Residue replacements in a nanobody against a bacterial HEPN domain protein

The target is a bacterial HEPN domain-containing protein: MNTHVEKWLNYAKADLEAAEVLVTHPKSFYSYQLTVLHCHQAIEKILKTFIVSNGGMPKKVHNLIYLLQESGLKLSKEIEEYVATLNPHYQPARYPDITYKGPILRYNEKTAKEHFKNTKEAFECIEKNIIQKK

The starting nanobody, numbered sequentially along its chain: QVQLVESGGGLVQAGGSLRLSCVVSGSGVRILNAGWYRQAPGKQRELVAAIEIFGSTQYVDSVKGRFTISKDNAKKTVYLQMNSLKPEDTADYFCNLLVSSSGFAFVWGQGTQVTVSS

All structures and binding effects here are computed predictions, not measurements.

Trial 1. We begin with E52D in CDR2 and F106Y in CDR3, and predicted affinity increases. The shorter D52 still sits near the like charge of target E114. Y106 keeps the packing on target G102 and P103 but leaves P88, and binder Q58 loses a hydrogen bond to target T111. These contacts do not explain the gain, and we cannot credit either replacement alone. Both are carried forward.

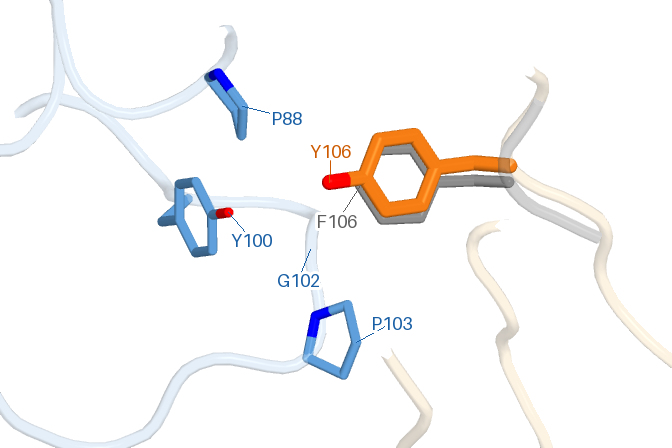
F106Y beside target P88, G102 and P103, with the old side chain gray, the new one orange and target residues blue. Throughout, dashed lines are the polar contacts of just the one model drawn; only those that persist from model to model count as bonds in the text.

Trial 2. F104P, in CDR3, ranks far worse than the best design so far. The phenylalanine lies across target I65, E80, E81 and A84, whereas proline reaches only I65 and A84. Glutamates have nonpolar stems that a side chain can rest on, and losing that contact may be the cost. Proline also constrains the backbone. F104 stays.

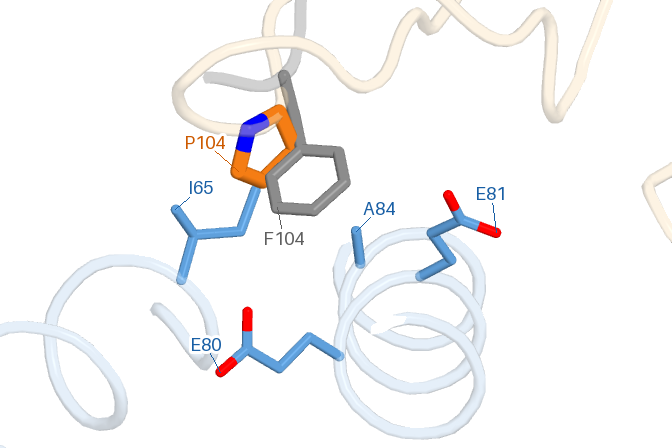
F104P with target I65, E80, E81 and A84.

Trial 3. Next we combine Q58V in CDR2 with S100Q in CDR3, and predicted affinity decreases sharply. Q58 packs on target L105 and R106 and hydrogen-bonds to the R106 backbone, while S100 bonds to target K77 and E81. Valine cannot make a side-chain hydrogen bond, and glutamine may be too long to stand in for serine. The variant has no reliable modelled placement, so these remain guesses, and we discard both.

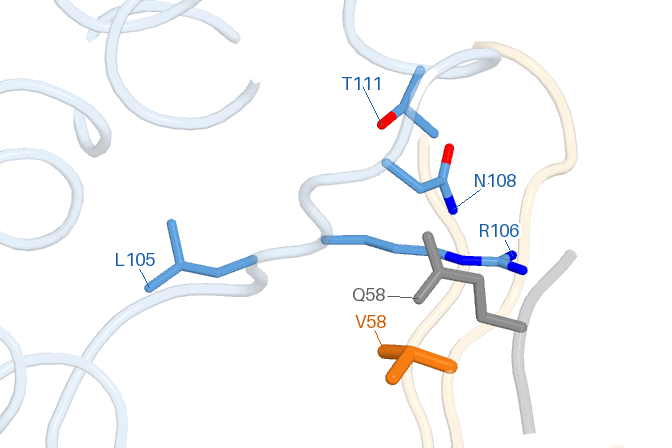
Q58V with target L105, R106 and T111.

Trial 4. R30V, in CDR1, is predicted to be strongly deleterious. The arginine forms a salt bridge with target E81, but the short, uncharged valine only grazes K77 and E81. Even the relief of a like-charge contact between binder D52 and target E114 does not make up for it. We infer that the salt bridge matters, and keep R30.

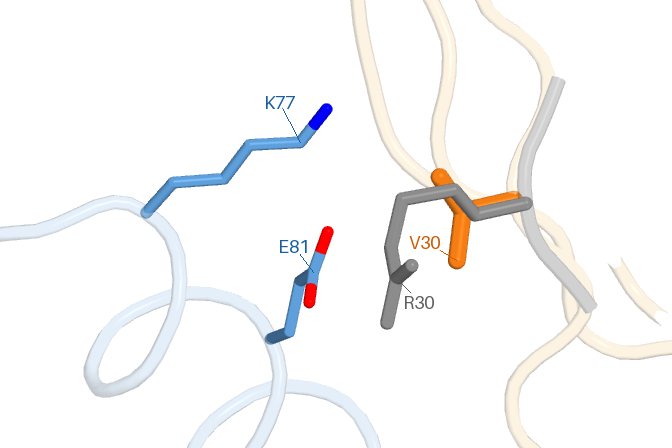
R30V with target K77 and E81.

Trial 5. N33R in CDR1, together with F54L in CDR2, is expected to reduce affinity greatly. N33 rests on target T85, and the F54 ring covers target Y82, E114, H115 and N118. Arginine could crowd the first site, and leucine could underfill the second. With no trustworthy model of this complex, we cannot tell which matters, and neither is kept.

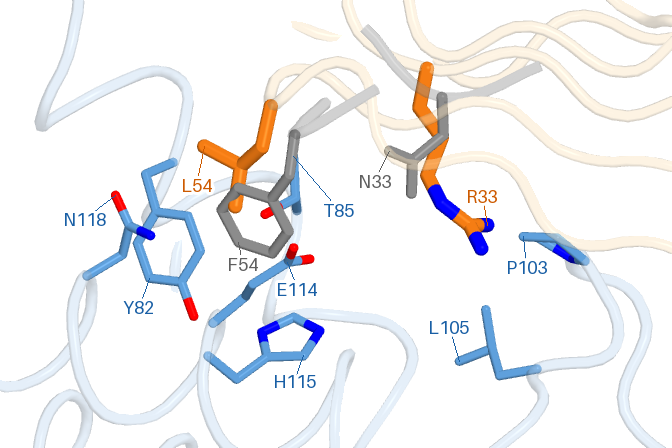
N33R and F54L with target Y82, T85, E114, H115 and N118.

Trial 6. The CDR2 pair I53M and F54Y is predicted to be neutral. Methionine keeps isoleucine's contacts with target E81 and T85 and adds Y82. Tyrosine keeps the ring on target Y82, E114 and N118, gaining a hydrogen bond to N118 but losing H115. Preserving the aromatic ring may be why the pair is tolerated. The best design so far stands.

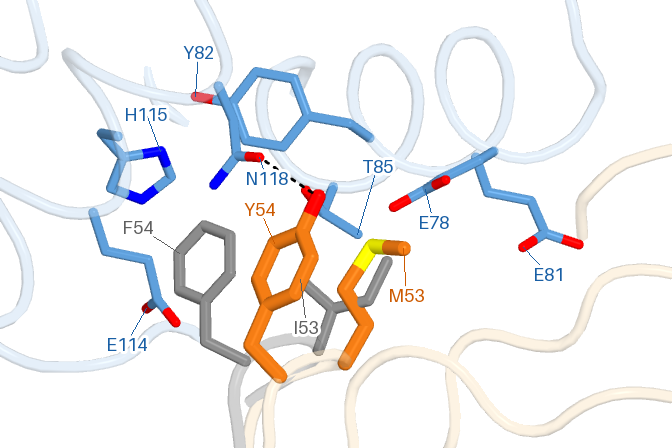
I53M and F54Y with target E81, Y82, T85, E114, H115 and N118.

Trial 7. With I53S and S56N, also in CDR2, predicted affinity is about the same. The small S53 gives up packing on target E81 and scarcely reaches T85. N56 retains serine's hydrogen bond to target E114, adds one to K110 and packs on T111. A loss may be offsetting a gain, or neither position may matter much. We adopt neither.

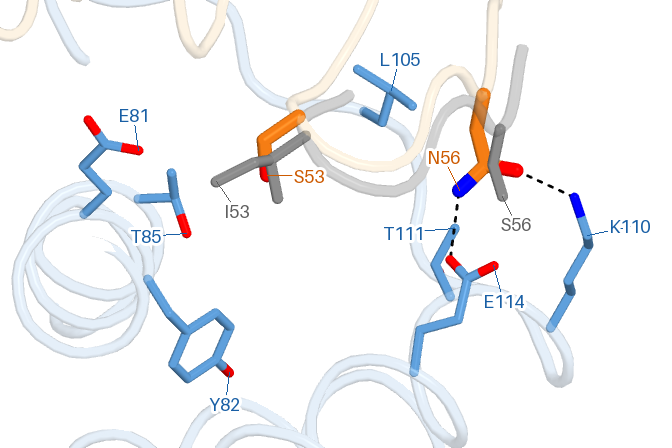
I53S and S56N with target E81, T85, K110, T111 and E114.

Trial 8. L32M, in CDR1, ranks far worse. Both side chains pack on target E81 and T85, and the only new contact brings binder framework K64 near the like charge of target R106. That hardly explains so large a drop. Perhaps branched leucine fits this helix surface better than flexible methionine does. L32 remains.

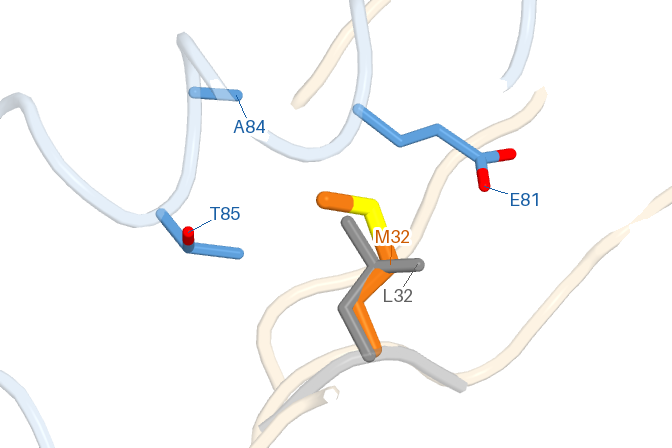
L32M with target E81, A84 and T85.

Trial 9. Now take F104L and Y106F in CDR3, for which predicted affinity decreases greatly. Like the earlier proline, L104 holds target I65 and A84 but loses E80 and E81. Binder F106 trades target P103 for P88 and Y100, and binder N33 comes off target T85. Leaving the glutamates is again a plausible cause, though the pairing prevents a firm assignment. Both are dropped.

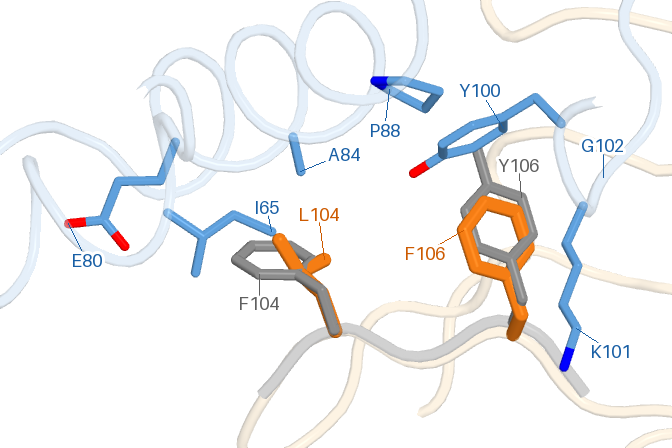
F104L and Y106F with target I65, E80, A84, P88, Y100 and G102.

Trial 10. Q58G, in CDR2, is expected to enhance affinity. Glycine gives up glutamine's packing and hydrogen bond and only brushes the target loop at P103, I104 and L105, but the whole nanobody shifts. Binder D52 leaves the like charge of target E114 and hydrogen-bonds to H115. Binder N33 bonds to the target T85 backbone and binder S56 packs on target Y107, while binder I53 and L98 each lose some packing. Removing the side chain apparently allows a better seating, and we carry G58 forward.

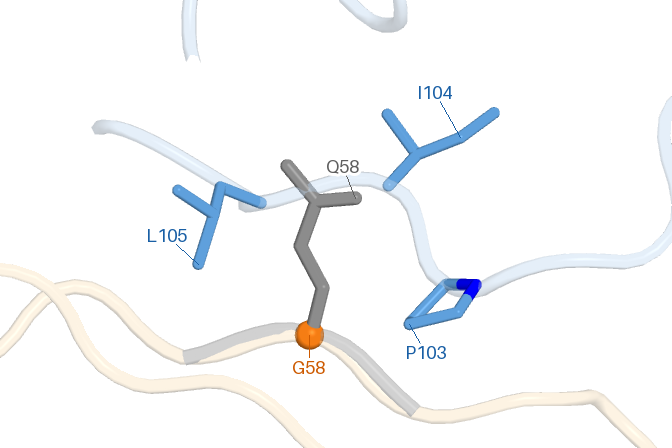
Q58G with target P103, I104 and L105, the old binder laid onto the new pose.

Trial 11. N33I in CDR1 with I51T in CDR2 ranks worse than the best design so far. I33 packs on target T85 and Y90, but cannot make asparagine's hydrogen bond to the T85 backbone. Binder position 51 has only glancing contact with target L105 either way. The lost bond is the likelier cause, although an effect of T51 on the nanobody's own fold is possible. We keep neither.

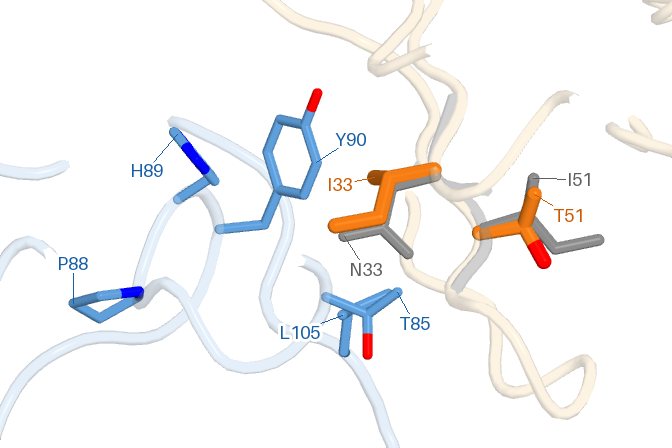
N33I and I51T with target T85, Y90 and L105.

Trial 12. For D52Y and F54D in CDR2, we see a large decrease in predicted affinity. D52 packs on target H89 and hydrogen-bonds to H115, while F54 spans target Y82, T111, E114, H115 and N118. The pair puts bulk where a small acid fits, and an acid where a ring lies against a glutamate. Either could be harmful, but the variant's placement is too uncertain to read. Both are set aside.

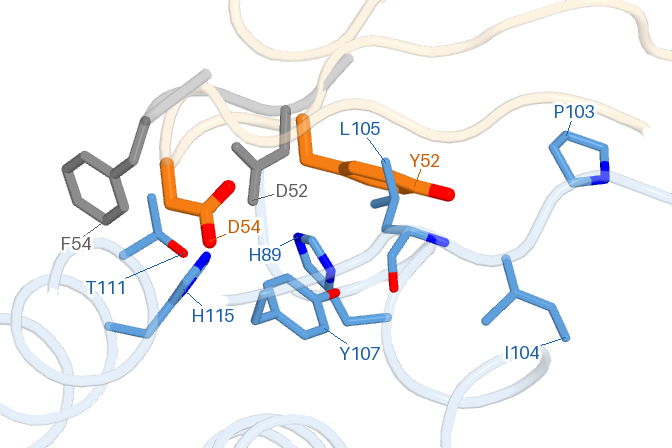
D52Y and F54D with target H89, Y107, T111 and H115, the variant laid onto the earlier design's pose.

Trial 13. D52E and Y106F restore two starting residues, and are predicted to be strongly deleterious. The longer E52 loses the hydrogen bond to target H115. Binder F106 packs on target P88, G102 and P103, where tyrosine had only skimmed N87 and P88. The nanobody shifts and regains several starting contacts, but binder N33 loses its bond to target T85, and binder F54 leaves target E114 and H115. The newer seating seems to need D52, Y106 or both, so they stay.

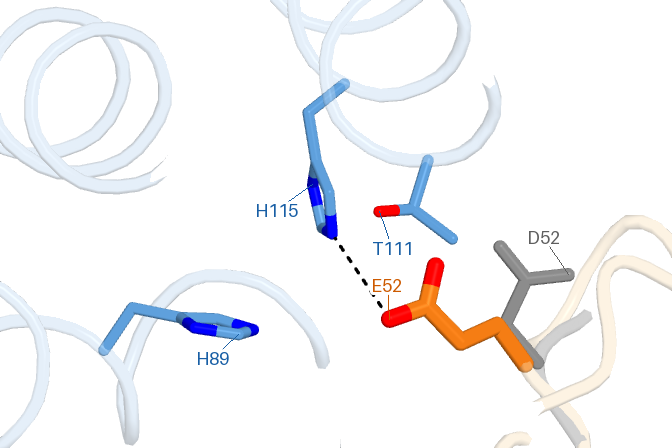
D52E with target H89, T111 and H115, the old binder laid onto the new pose.

Trial 14. F54L and Y59R, both in CDR2, rank far worse. Of phenylalanine's broad patch, leucine retains only target E114. Position 59 stays peripheral, its light touch moving from target P103 to R106. The hydrogen bonds from binder N33 and D52 also disappear, as does binder S56's packing on target Y107. This suggests that the ring steadies the wider interface, though R59 may share the blame. Neither is retained.

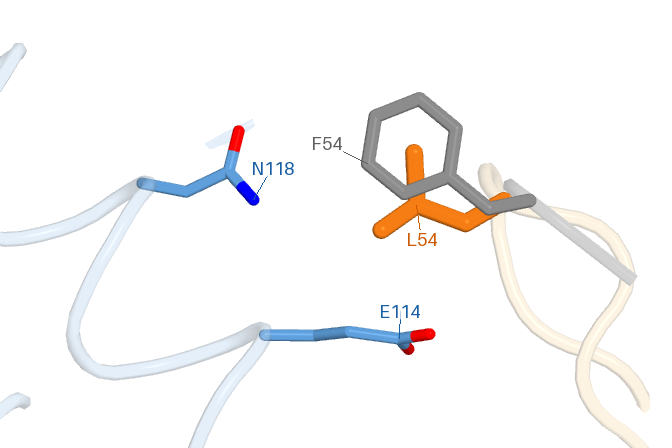
F54L with target E114 and N118, the old binder laid onto the new pose.

Trial 15. S56A in CDR2 with F104I in CDR3 is predicted to be beneficial. Alanine stays on target Y107 and exchanges serine's hydrogen bond to T111 for packing. Isoleucine releases target I65 and A84 but, unlike proline and leucine, holds E80 and E81. Binder L98 also returns to target T85. Compact nonpolar groups may suit both sites, although we cannot divide the credit. Both join the best design so far.

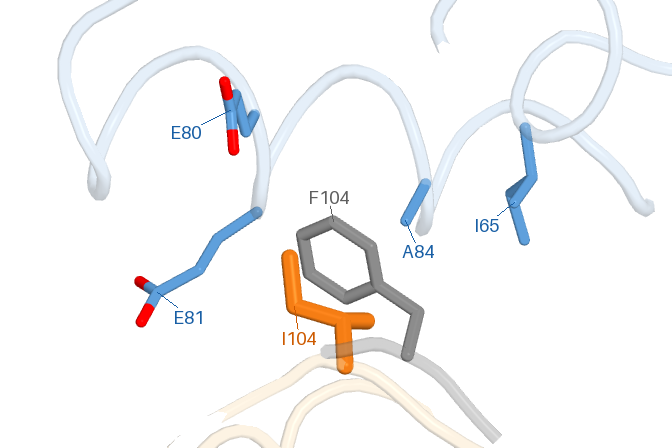
F104I with target I65, E80, E81 and A84.

Trial 16. With G58A in CDR2, predicted affinity decreases steeply. The added methyl group packs on target P103, I104 and L105, which glycine only brushes. Meanwhile binder D52 loses target L105, and binder framework V60 loses target G102. Even a methyl may hold the nanobody away from this loop, or the backbone may need glycine's flexibility. G58 stays.

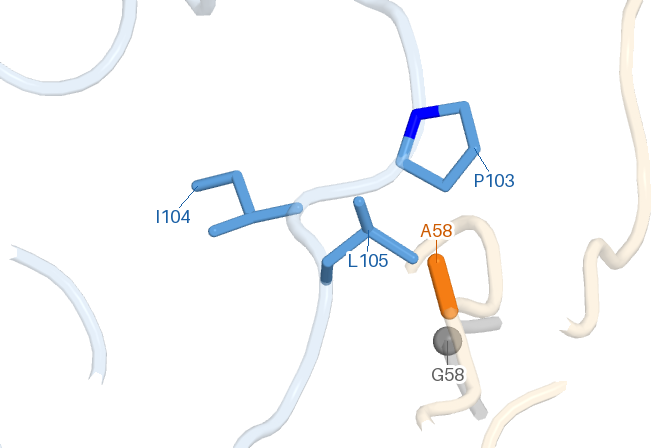
G58A with target P103, I104 and L105.

Trial 17. I104V, in CDR3, is expected to leave affinity essentially unchanged. Valine, shorter by a carbon, loses target E80 but still packs on E81. Every tolerated residue at this position reaches E81, so that is probably the more important contact. We keep the isoleucine.

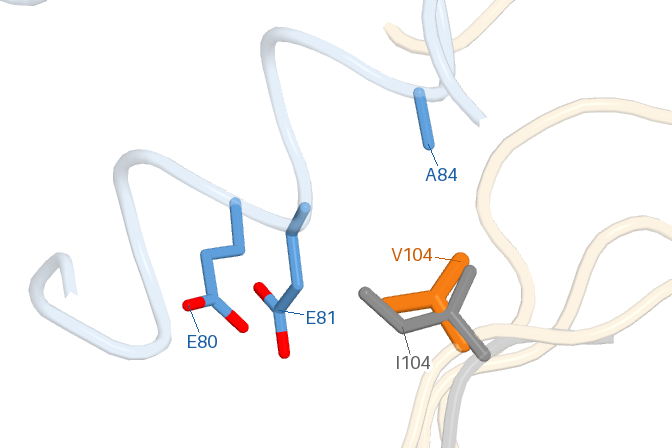
I104V with target E80, E81 and A84.

The overall best design comes from trial 15 and carries E52D, S56A, Q58G, F104I and F106Y. It ranks far better than the start, and its interface is modelled with confidence.

Its sequence is: QVQLVESGGGLVQAGGSLRLSCVVSGSGVRILNAGWYRQAPGKQRELVAAIDIFGATGYVDSVKGRFTISKDNAKKTVYLQMNSLKPEDTADYFCNLLVSSSGIAYVWGQGTQVTVSS

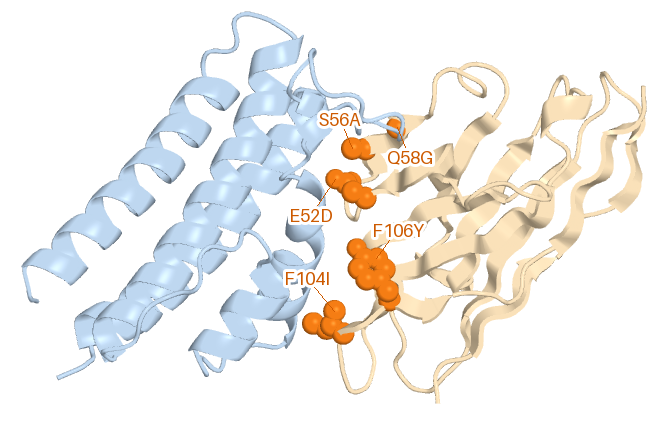
The whole final complex, with the target pale blue, the binder pale orange and side chains that differ from the start as orange spheres.

So what does this target want from a binder? Along the helix bearing target E81 and T85, the predictions favor a positive partner for E81, here R30, with leucine at binder position 32. They also favor a hydrogen-bond donor to the T85 backbone, here N33, and a nonpolar residue at binder position 104 that reaches E81. Binder S100 adds a hydrogen bond to that glutamate.

Around target Y82, E114 and H115, the predictions favor an aromatic ring at binder position 54 and a short acid at 52 that bonds to H115, in combination with Y106. The evidence for these comes from paired replacements. Binder positions 53 and 56 appear more tolerant.

Against the target loop from P103 to L105, they favor glycine at binder position 58. They argue against adding a side chain there, removing the charge at 30 or the ring at 54, and placing methionine at 32 or proline at 104. Here, room for the nanobody to settle seems to count for more than an extra local contact.